# Shaping a minibinder against 6-carboxy-5,6,7,8-tetrahydropterin synthase

Our target is 6-carboxy-5,6,7,8-tetrahydropterin synthase from Alphaproteobacteria, with this sequence: MSTSMTPNMKPDIKIGMKADIILSKTFTFEAAHSLNLKGGTDEGYKRLHGHSFTATLSIKGPKAEIDDWLMDFGSFTPIIDKLKDKLDHAYLNELEGLKSPTLENMCAYIFDQISPELPNLFAVEIARKTCGQSCRLQISQA

Our starting design is a minibinder of 63 residues: GITVEVPINDKRVAERFAARFAGRPGVVITVELLPDGHWLLRVDFPDRLLDEIMDFFVDEYKR

Modelled complex:
Amino acid sequence: MSTSMTPNMKPDIKIGMKADIILSKTFTFEAAHSLNLKGGTDEGYKRLHGHSFTATLSIKGPKAEIDDWLMDFGSFTPIIDKLKDKLDHAYLNELEGLKSPTLENMCAYIFDQISPELPNLFAVEIARKTCGQSCRLQISQA
Amino acid sequence: GITVEVPINDKRVAERFAARFAGRPGVVITVELLPDGHWLLRVDFPDRLLDEIMDFFVDEYKR
């Protein structure tokens, strides 16, 4: 016998429910390789080896304190846009600390570059979706 | 684009979100029932809607 008197689900049954909200921003960039040759040289224009990457950066904070930590949204988008400007058409091997630009090293590089400006930075994901590869660096839960 | 992922106890939060935002260009709404019985509301949207959408979630939390 089921009770038809069961009330609707209570969205805040527990005061201070421990749930986190994740806010993510995604952008694409193309890495420039050793190839700006040219100022119009006859050697060619297509010796580039470009990769298109998708980057996703995420901040996380407790749902119960959303007013306190998410009200600082003004910093998220400009910081991410500045990161995109640094990466787009970059020579990845010339970025300090990124001599071997594997996906995992790119995640670590980006995390280290951004975390001083975004203390709530939770995760960095880099993907090459055309080849089905990705790497995600994420803060471990304590 | 921007994505917000919110665990919710009541699927009606997603229905209220959709009633307000589903017709807006660039808004994509996904709702998934998780193994622990919570729902995950995932929303993708253009940067210009960030303030309005976060205000929605602040208001929903205060209900």
């Amino acid at each position: 016998m089921s009770t038809s008197m069961t009330p609707n689900m209570k969205p805040d049954i527990k005061i201070g429910m421990k749930a986190d909200i994740i806010l993510s921003k995604t952008f694409t960039f193309e890495a420039a390789h050793s190839l700006n040759l040219k100022g119009g040289t006859d050697e060619g224009y297509k010796r580039l080896h470009g990769h298109s990457f998708t980057a996703t950066l995420s901040i996380k904070g407790p749902k119960a304190e959303i007013d306190d930590w998410l009200m600082d949204f003004g910093s998220f988008t400009p910081i991410i846009d500045k990161l995109k400007d640094k990466l787009d058409h970059a020579y990845l091997n010339e970025l300090e600390g990124l001599k071997s630009p594997t996906l995992e090293n790119m995640c670590a590089y980006i995390f280290d570059q951004i975390s001083p400006e975004l203390p709530n930075l939770f995760a960095v994901e880099i993907a090459r979706k055309t080849c089905g590869q990705s790497c995600r660096l994420q803060i471990s839960q304590a | 684009g921007i994505t917000v992922e919110v665990p919710i106890n009541d699927k009606r939060v997603a229905e209220r979100f959709a009633a307000r935002f589903a017709g807006r260009p660039g808004v994509v709404i996904t709702v998934e029932l998780l193994p622990d019985g919570h729902w995950l509301l995932r929303v993708d949207f253009p940067d210009r809607l960030l303030d309005e959408i976060m205000d929605f979630f602040v208001d929903e939390y205060k209900r």

Every structure and binding effect here is a computational prediction, with no experimental measurement behind it.

Let's begin with the site. The binder's first strand lies alongside a target strand, with binder G1, T3 and E5 making backbone hydrogen bonds to target T26, S24 and I22. Between them, binder I2, V4 and V6 rest on target L23 and I21. The binder's second helix covers a neighboring hydrophobic surface that includes target I66, L70 and F73, with salt bridges to target K25 and D67 at either end.

At each step we compare a variant with the working design, the best one so far. Mutations always refer to the binder.

## 1. I2Q

We start in the first strand, where binder I2 rests against target L23, and put in glutamine. Computed binding goes down, so isoleucine stays. The variant has no reliable predicted pose, which leaves us no new contacts to inspect. A polar amide is probably a poor partner for the target's leucine.

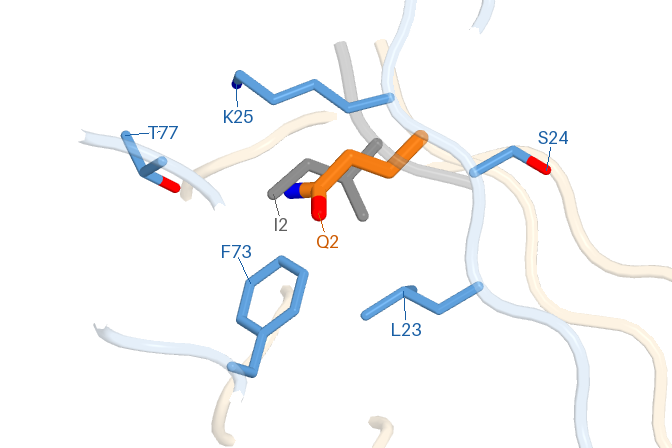
I2Q, with the old side chain in gray, the new one in orange, and target residues including L23, K25 and F73 in blue. The close-ups each come from a single predicted structure, whose polar contacts are dashed; the text counts only contacts that most of the models share.

## 2. D55Q

In the second helix, binder D55 has no consistent partner on the target. With glutamine there, computed binding goes up, and D55Q enters the working design.

The glutamine only grazes target L70, while binder V58 takes over from binder M54 in packing against that leucine. Removing a negative charge beside a hydrophobic patch may help, though these small changes hardly settle the reason.

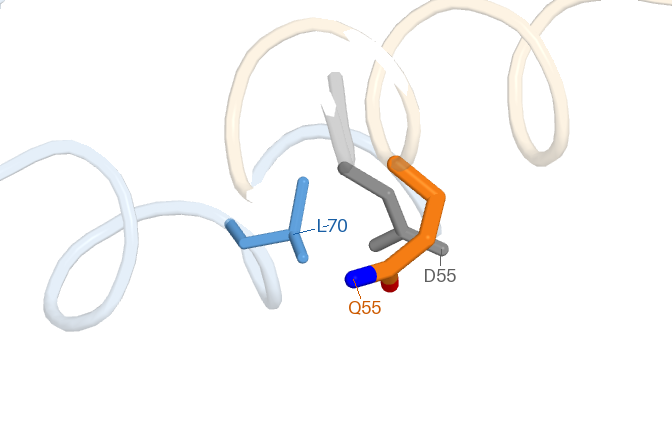
D55Q beside target L70.

## 3. L50Q

Binder L50, on the same helix, sits against target L23 in the working design. We try glutamine, and computed binding goes down. We keep leucine.

The pose shifts, bringing binder Q50 against target F73 and moving binder I2 from target L23 to F73 as well. Leucine likely helps hold a hydrophobic cluster around target L23 that a polar side chain unsettles.

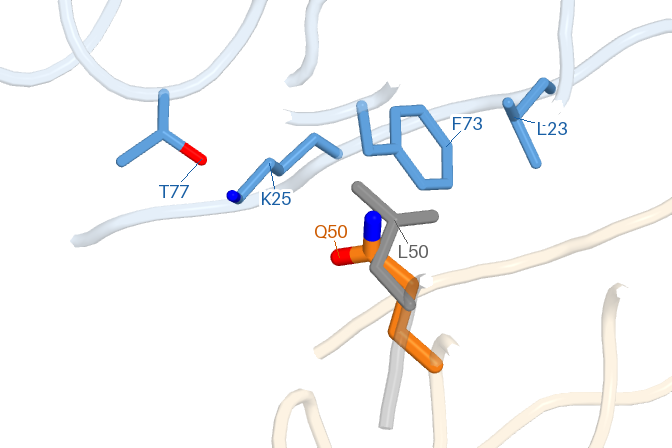
L50Q with target L23, K25, F73 and T77.

## 4. E5V, N9I and Y61H

Now we make three mutations together. Binder E5 pairs with the backbone of target I22, binder N9 brushes target M17 from a loop, and binder Y61 lies on target K63 and A64 near the end of the second helix. The combination sends computed binding down, and none of it is kept.

Binder V5 preserves the backbone pairing, binder I9 meets target I13 and K14, and binder H61 rests on target I66. We cannot tell which mutation is responsible.

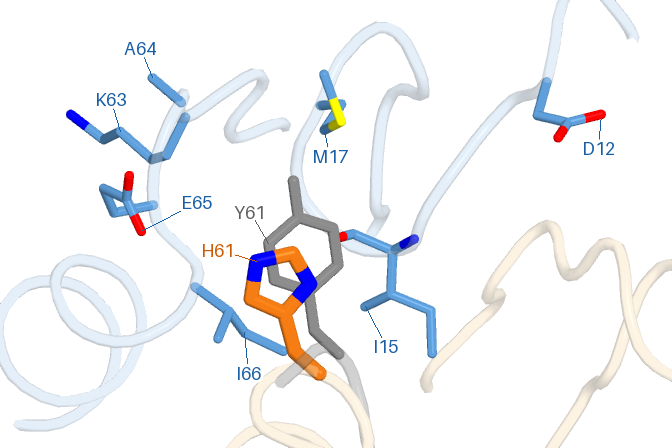
Y61H amid target residues including K63, A64 and I66.

## 5. M54S

Midway along the second helix, binder M54 leans on target F73. Shortening it to serine brings computed binding down, so methionine remains.

The serine still touches target F73, but the pose shifts and binder I2, V4 and L50 all leave target L23. A long nonpolar side chain may be needed here to seat the helix so that its neighbors can pack.

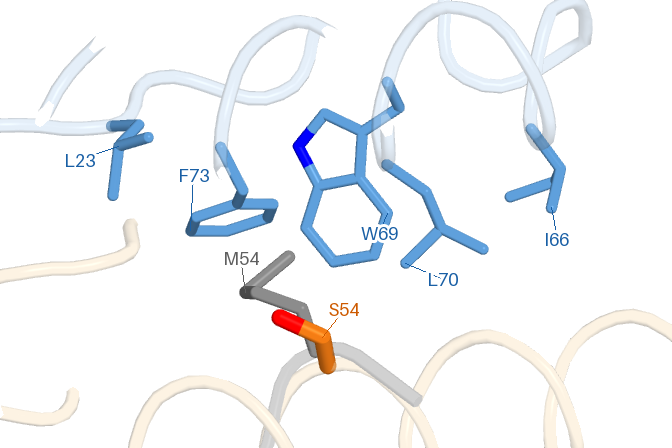
M54S with target residues including L23, L70 and F73.

## 6. I2M

We return to binder I2, still against target L23, and try methionine. Computed binding goes up sharply. The working design now carries I2M and D55Q.

Binder M2 keeps target L23 and also reaches target K25 and F76, while binder Y61 picks up target I66. Methionine is longer and more flexible than isoleucine, and it plausibly spans the gap from the target's strand to its helix. Glutamine has similar reach and fares poorly, which suggests that the extra length must be nonpolar.

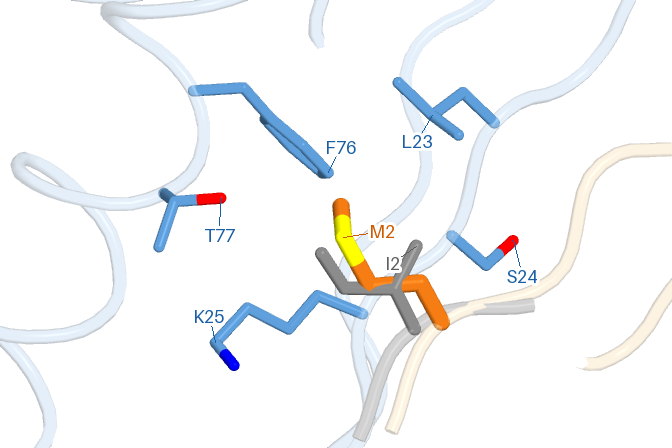
I2M with target residues including L23, K25 and F76.

## 7. V4M

Two residues along, binder V4 also touches target L23, and we try methionine here too. This time computed binding goes down, and we retain valine.

Binder M4 contacts target I21 as well as L23. In the helix, binder M54 gains target I66 and L70, while binder Y61 loses target I66. Perhaps the space between the paired strands already suits valine, whose branched shape also favors a strand conformation.

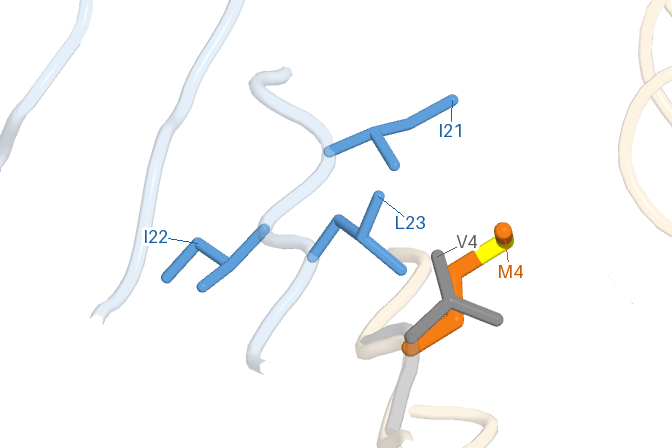
V4M opposite target I21, I22 and L23.

## 8. H38D

Binder H38, in the third strand, makes no lasting contact with the target. Swapping in aspartate leaves computed binding about level, and the working design stays as it is.

Binder D38 forms a salt bridge with target K18, while binder V4 loses touch with target L23. The changes may offset each other, or the bridge may be worth little because water competes for both charges.

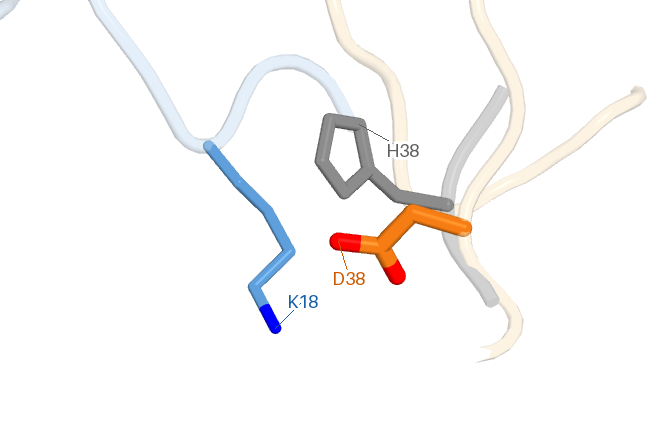
H38D beside target K18.

## 9. F57V

Back in the second helix, binder F57 just brushes target I66. What happens with valine? Computed binding hardly moves, and we keep phenylalanine.

The pose shifts, with binder V57 grazing target I15 and I21. Binder N9 gains a backbone hydrogen bond to target K14 and binder M54 meets target W69, but some contacts with target L23 and K63 disappear. This looks like an even trade.

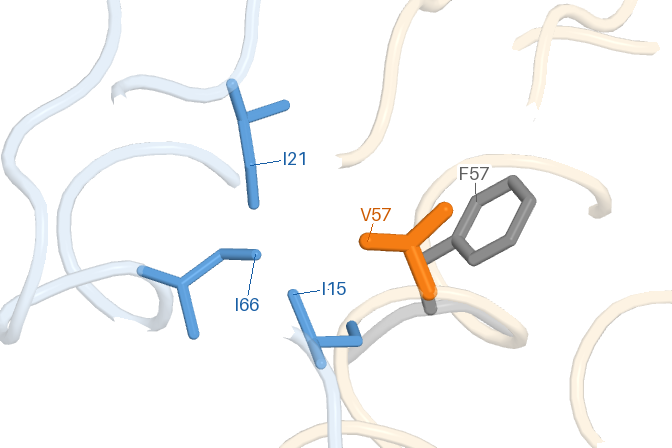
F57V with target I15, I21 and I66.

## 10. V6R

Binder V6 sits against target I21, toward the end of the first strand. With arginine in its place, computed binding goes down steeply, so valine stays.

The binder adopts a different pose, in which its R6 forms a salt bridge with target E104 and touches target C135. The likely problem is that a long, charged side chain cannot be accommodated at the original hydrophobic contact.

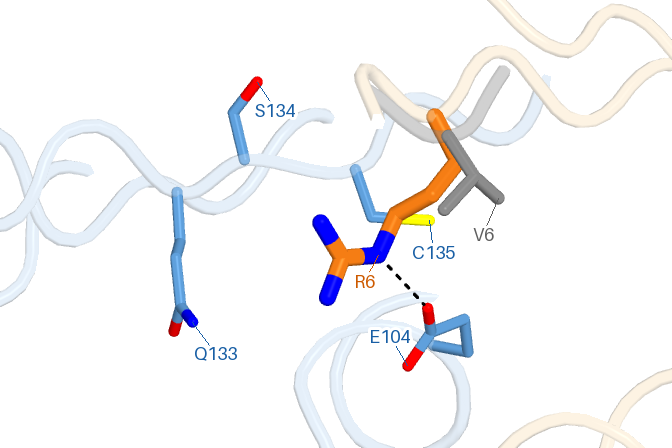
V6R near target E104 and C135, with the old binder laid onto the new pose.

## 11. D10G

Next we put glycine in place of binder D10, a loop residue with no stable target contact. Computed binding is essentially unchanged, and the mutation is set aside. Glycine finds no partner either, so this side chain seems to matter little to the interface.

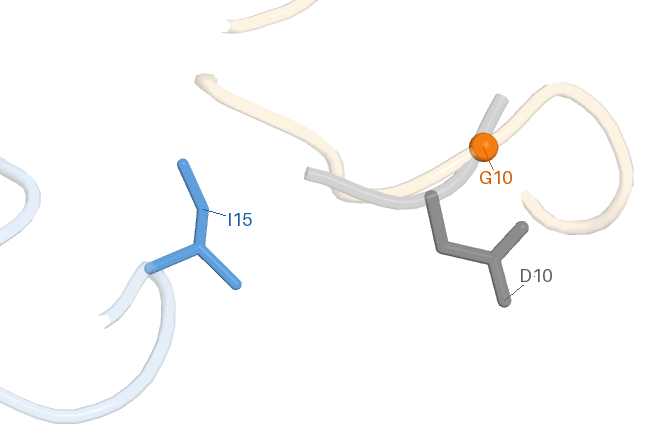
D10G with target I15.

## 12. V4F

We revisit binder V4, on target L23, with phenylalanine. Down goes computed binding, by a large margin, and again we keep valine.

The ring touches target I21 and L23, and binder M54 gains target L70, but binder P7 loses its backbone hydrogen bond to target K63. Crowding would fit both results at position 4: methionine costs something, and the bulkier, rigid ring costs much more.

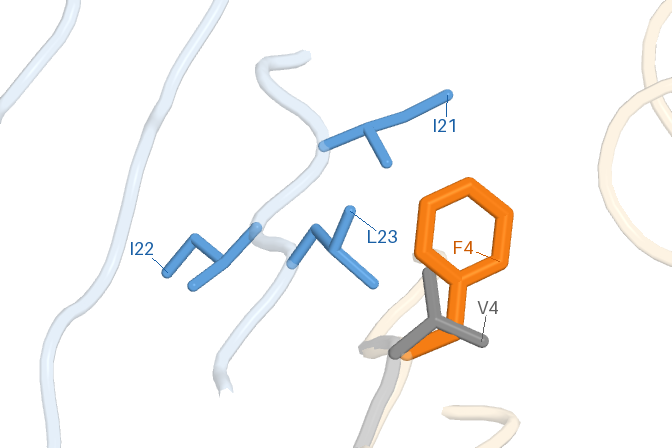
V4F opposite target I21, I22 and L23.

## 13. N9E, Y61Q and K62R

Here we change the loop and the helix end together. Binder N9 currently has no steady partner, binder Y61 lies on target K63, A64 and I66, and binder K62 both packs against target D67 and forms a salt bridge with it. Computed binding goes up, and all three mutations join the working design.

Binder E9 lightly touches target I13, I15 and K63. Binder Q61 keeps target A64 and I66, and binder R62 only skims target D67, without the salt bridge. These contacts don't explain the gain, and no single mutation can take the credit.

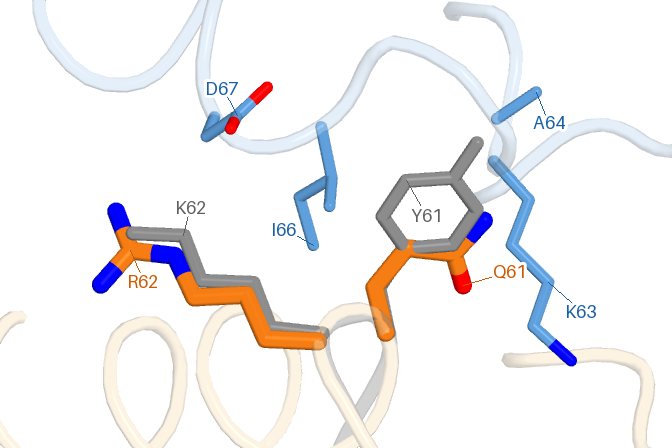
Y61Q and K62R with target K63, A64, I66 and D67, the old binder superimposed on the new pose.

## 14. L33E

Binder L33, in the second strand, has no regular contact with the target. Glutamate makes little difference to computed binding, so leucine remains. The new side chain also fails to engage the target, suggesting that this position lies outside the interface.

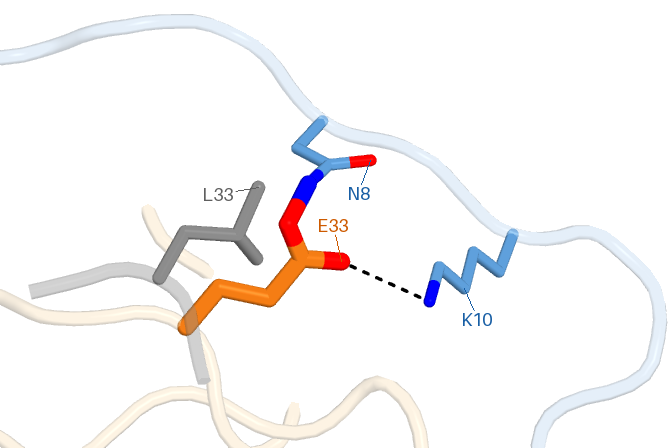
L33E with target N8 and K10.

## 15. G37N

In the third strand, binder G37 likewise lacks a steady partner, and we try asparagine. Computed binding holds about even, and we keep glycine. The asparagine makes no lasting contact, and although binder V58 gains target L70, that brings no evident benefit.

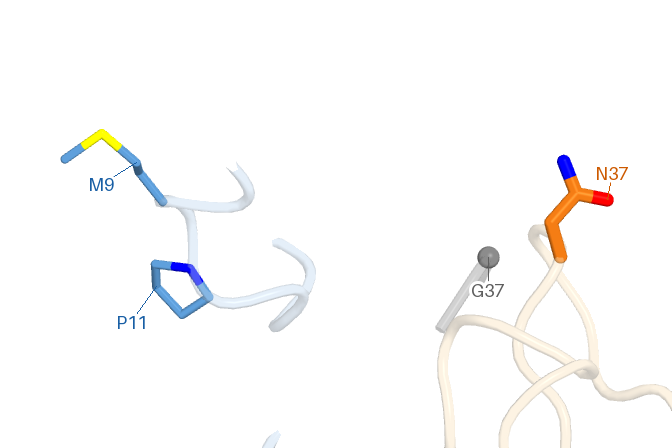
G37N with target M9 and P11.

## 16. T3Q, P7V and H38M

Binder T3 pairs with the backbone of target S24. Binder P7 ends the first strand, resting on target A19 and D20 and hydrogen bonding through its backbone to target K63. Binder H38 has no steady contact. Mutating all three takes computed binding down, so the working design stands.

Binder Q3 keeps the pairing, binder V7 retains only target A19, and binder M38 meets target K18. The pose shifts, with binder V6 and F57 reaching target M17 and binder V4 leaving target L23. Losing proline's rigid shape could be the cost, but this step doesn't isolate it.

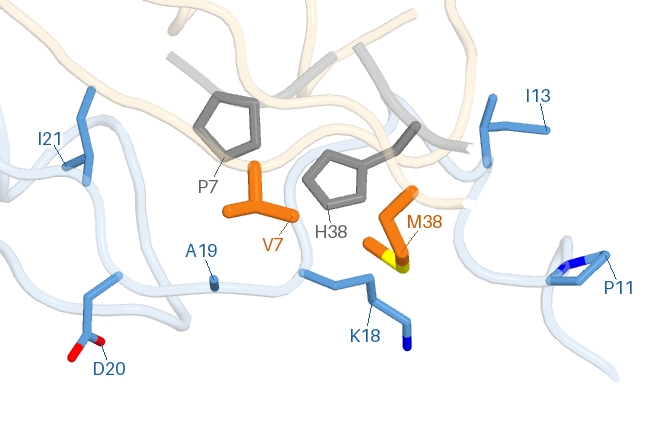
P7V and H38M with target residues including K18, A19 and D20.

## 17. E5V, E9F and L50T

These mutations touch strand, loop and helix. Binder E5 pairs with target I22, binder E9 grazes target I13, I15 and K63, and binder L50 rests on target L23. Computed binding goes down a long way, and we keep none of them.

In a shifted pose, binder V5 maintains the backbone pairing, binder F9 lies on target G16, and binder T50 has no stable contact. Losing the leucine is a plausible contributor, given L50Q, though the other mutations may share the blame.

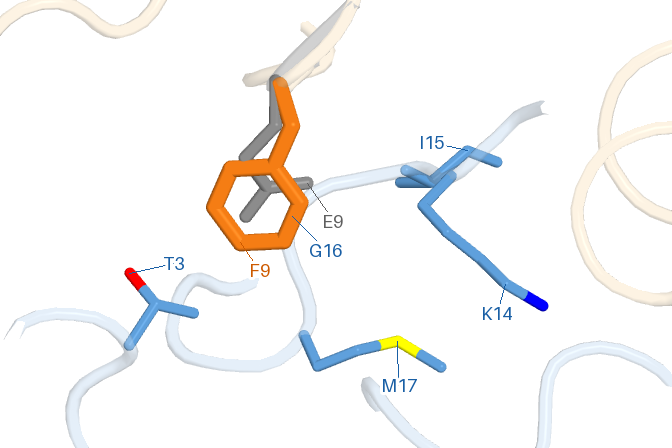
E9F near target K14, I15, G16 and M17, with the old binder laid onto the new pose.

## What this target wants

The best design of the series carries I2M, N9E, D55Q, Y61Q and K62R. Its computed binding is far above that of the start, and its interface is predicted with confidence.

Here is its sequence: GMTVEVPIEDKRVAERFAARFAGRPGVVITVELLPDGHWLLRVDFPDRLLDEIMQFFVDEQRR

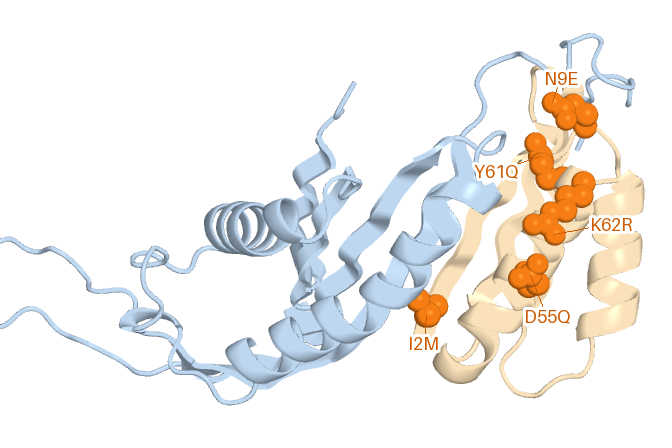
The final complex, with the target in pale blue, the binder in pale orange, and side chains that differ from the start as orange spheres.

The predictions favor a binder strand that pairs through its backbone with target I22, S24 and T26, and carries nonpolar side chains of the appropriate size. Binder position 2 does best with a long, flexible methionine reaching target L23, K25 and F76. Compact valines suit binder positions 4 and 6, and binder P7 finishes the strand against target A19 and D20.

On the helix, they favor hydrophobic binder L50 and M54 against target L23 and F73, and neutral glutamine over aspartate at position 55. Binder V58 and Q61 cover target I66, and binder D47 pairs with target K25, although their individual contributions are untested. Binder E9, Q61 and R62 are supported only as a set.

The predictions argue against polar side chains at binder positions 2, 50 and 54, extra bulk at position 4, and a long, charged residue at position 6. Single mutations at peripheral binder positions 10, 33, 37 and 38 leave computed binding about where it is, even when one adds a salt bridge.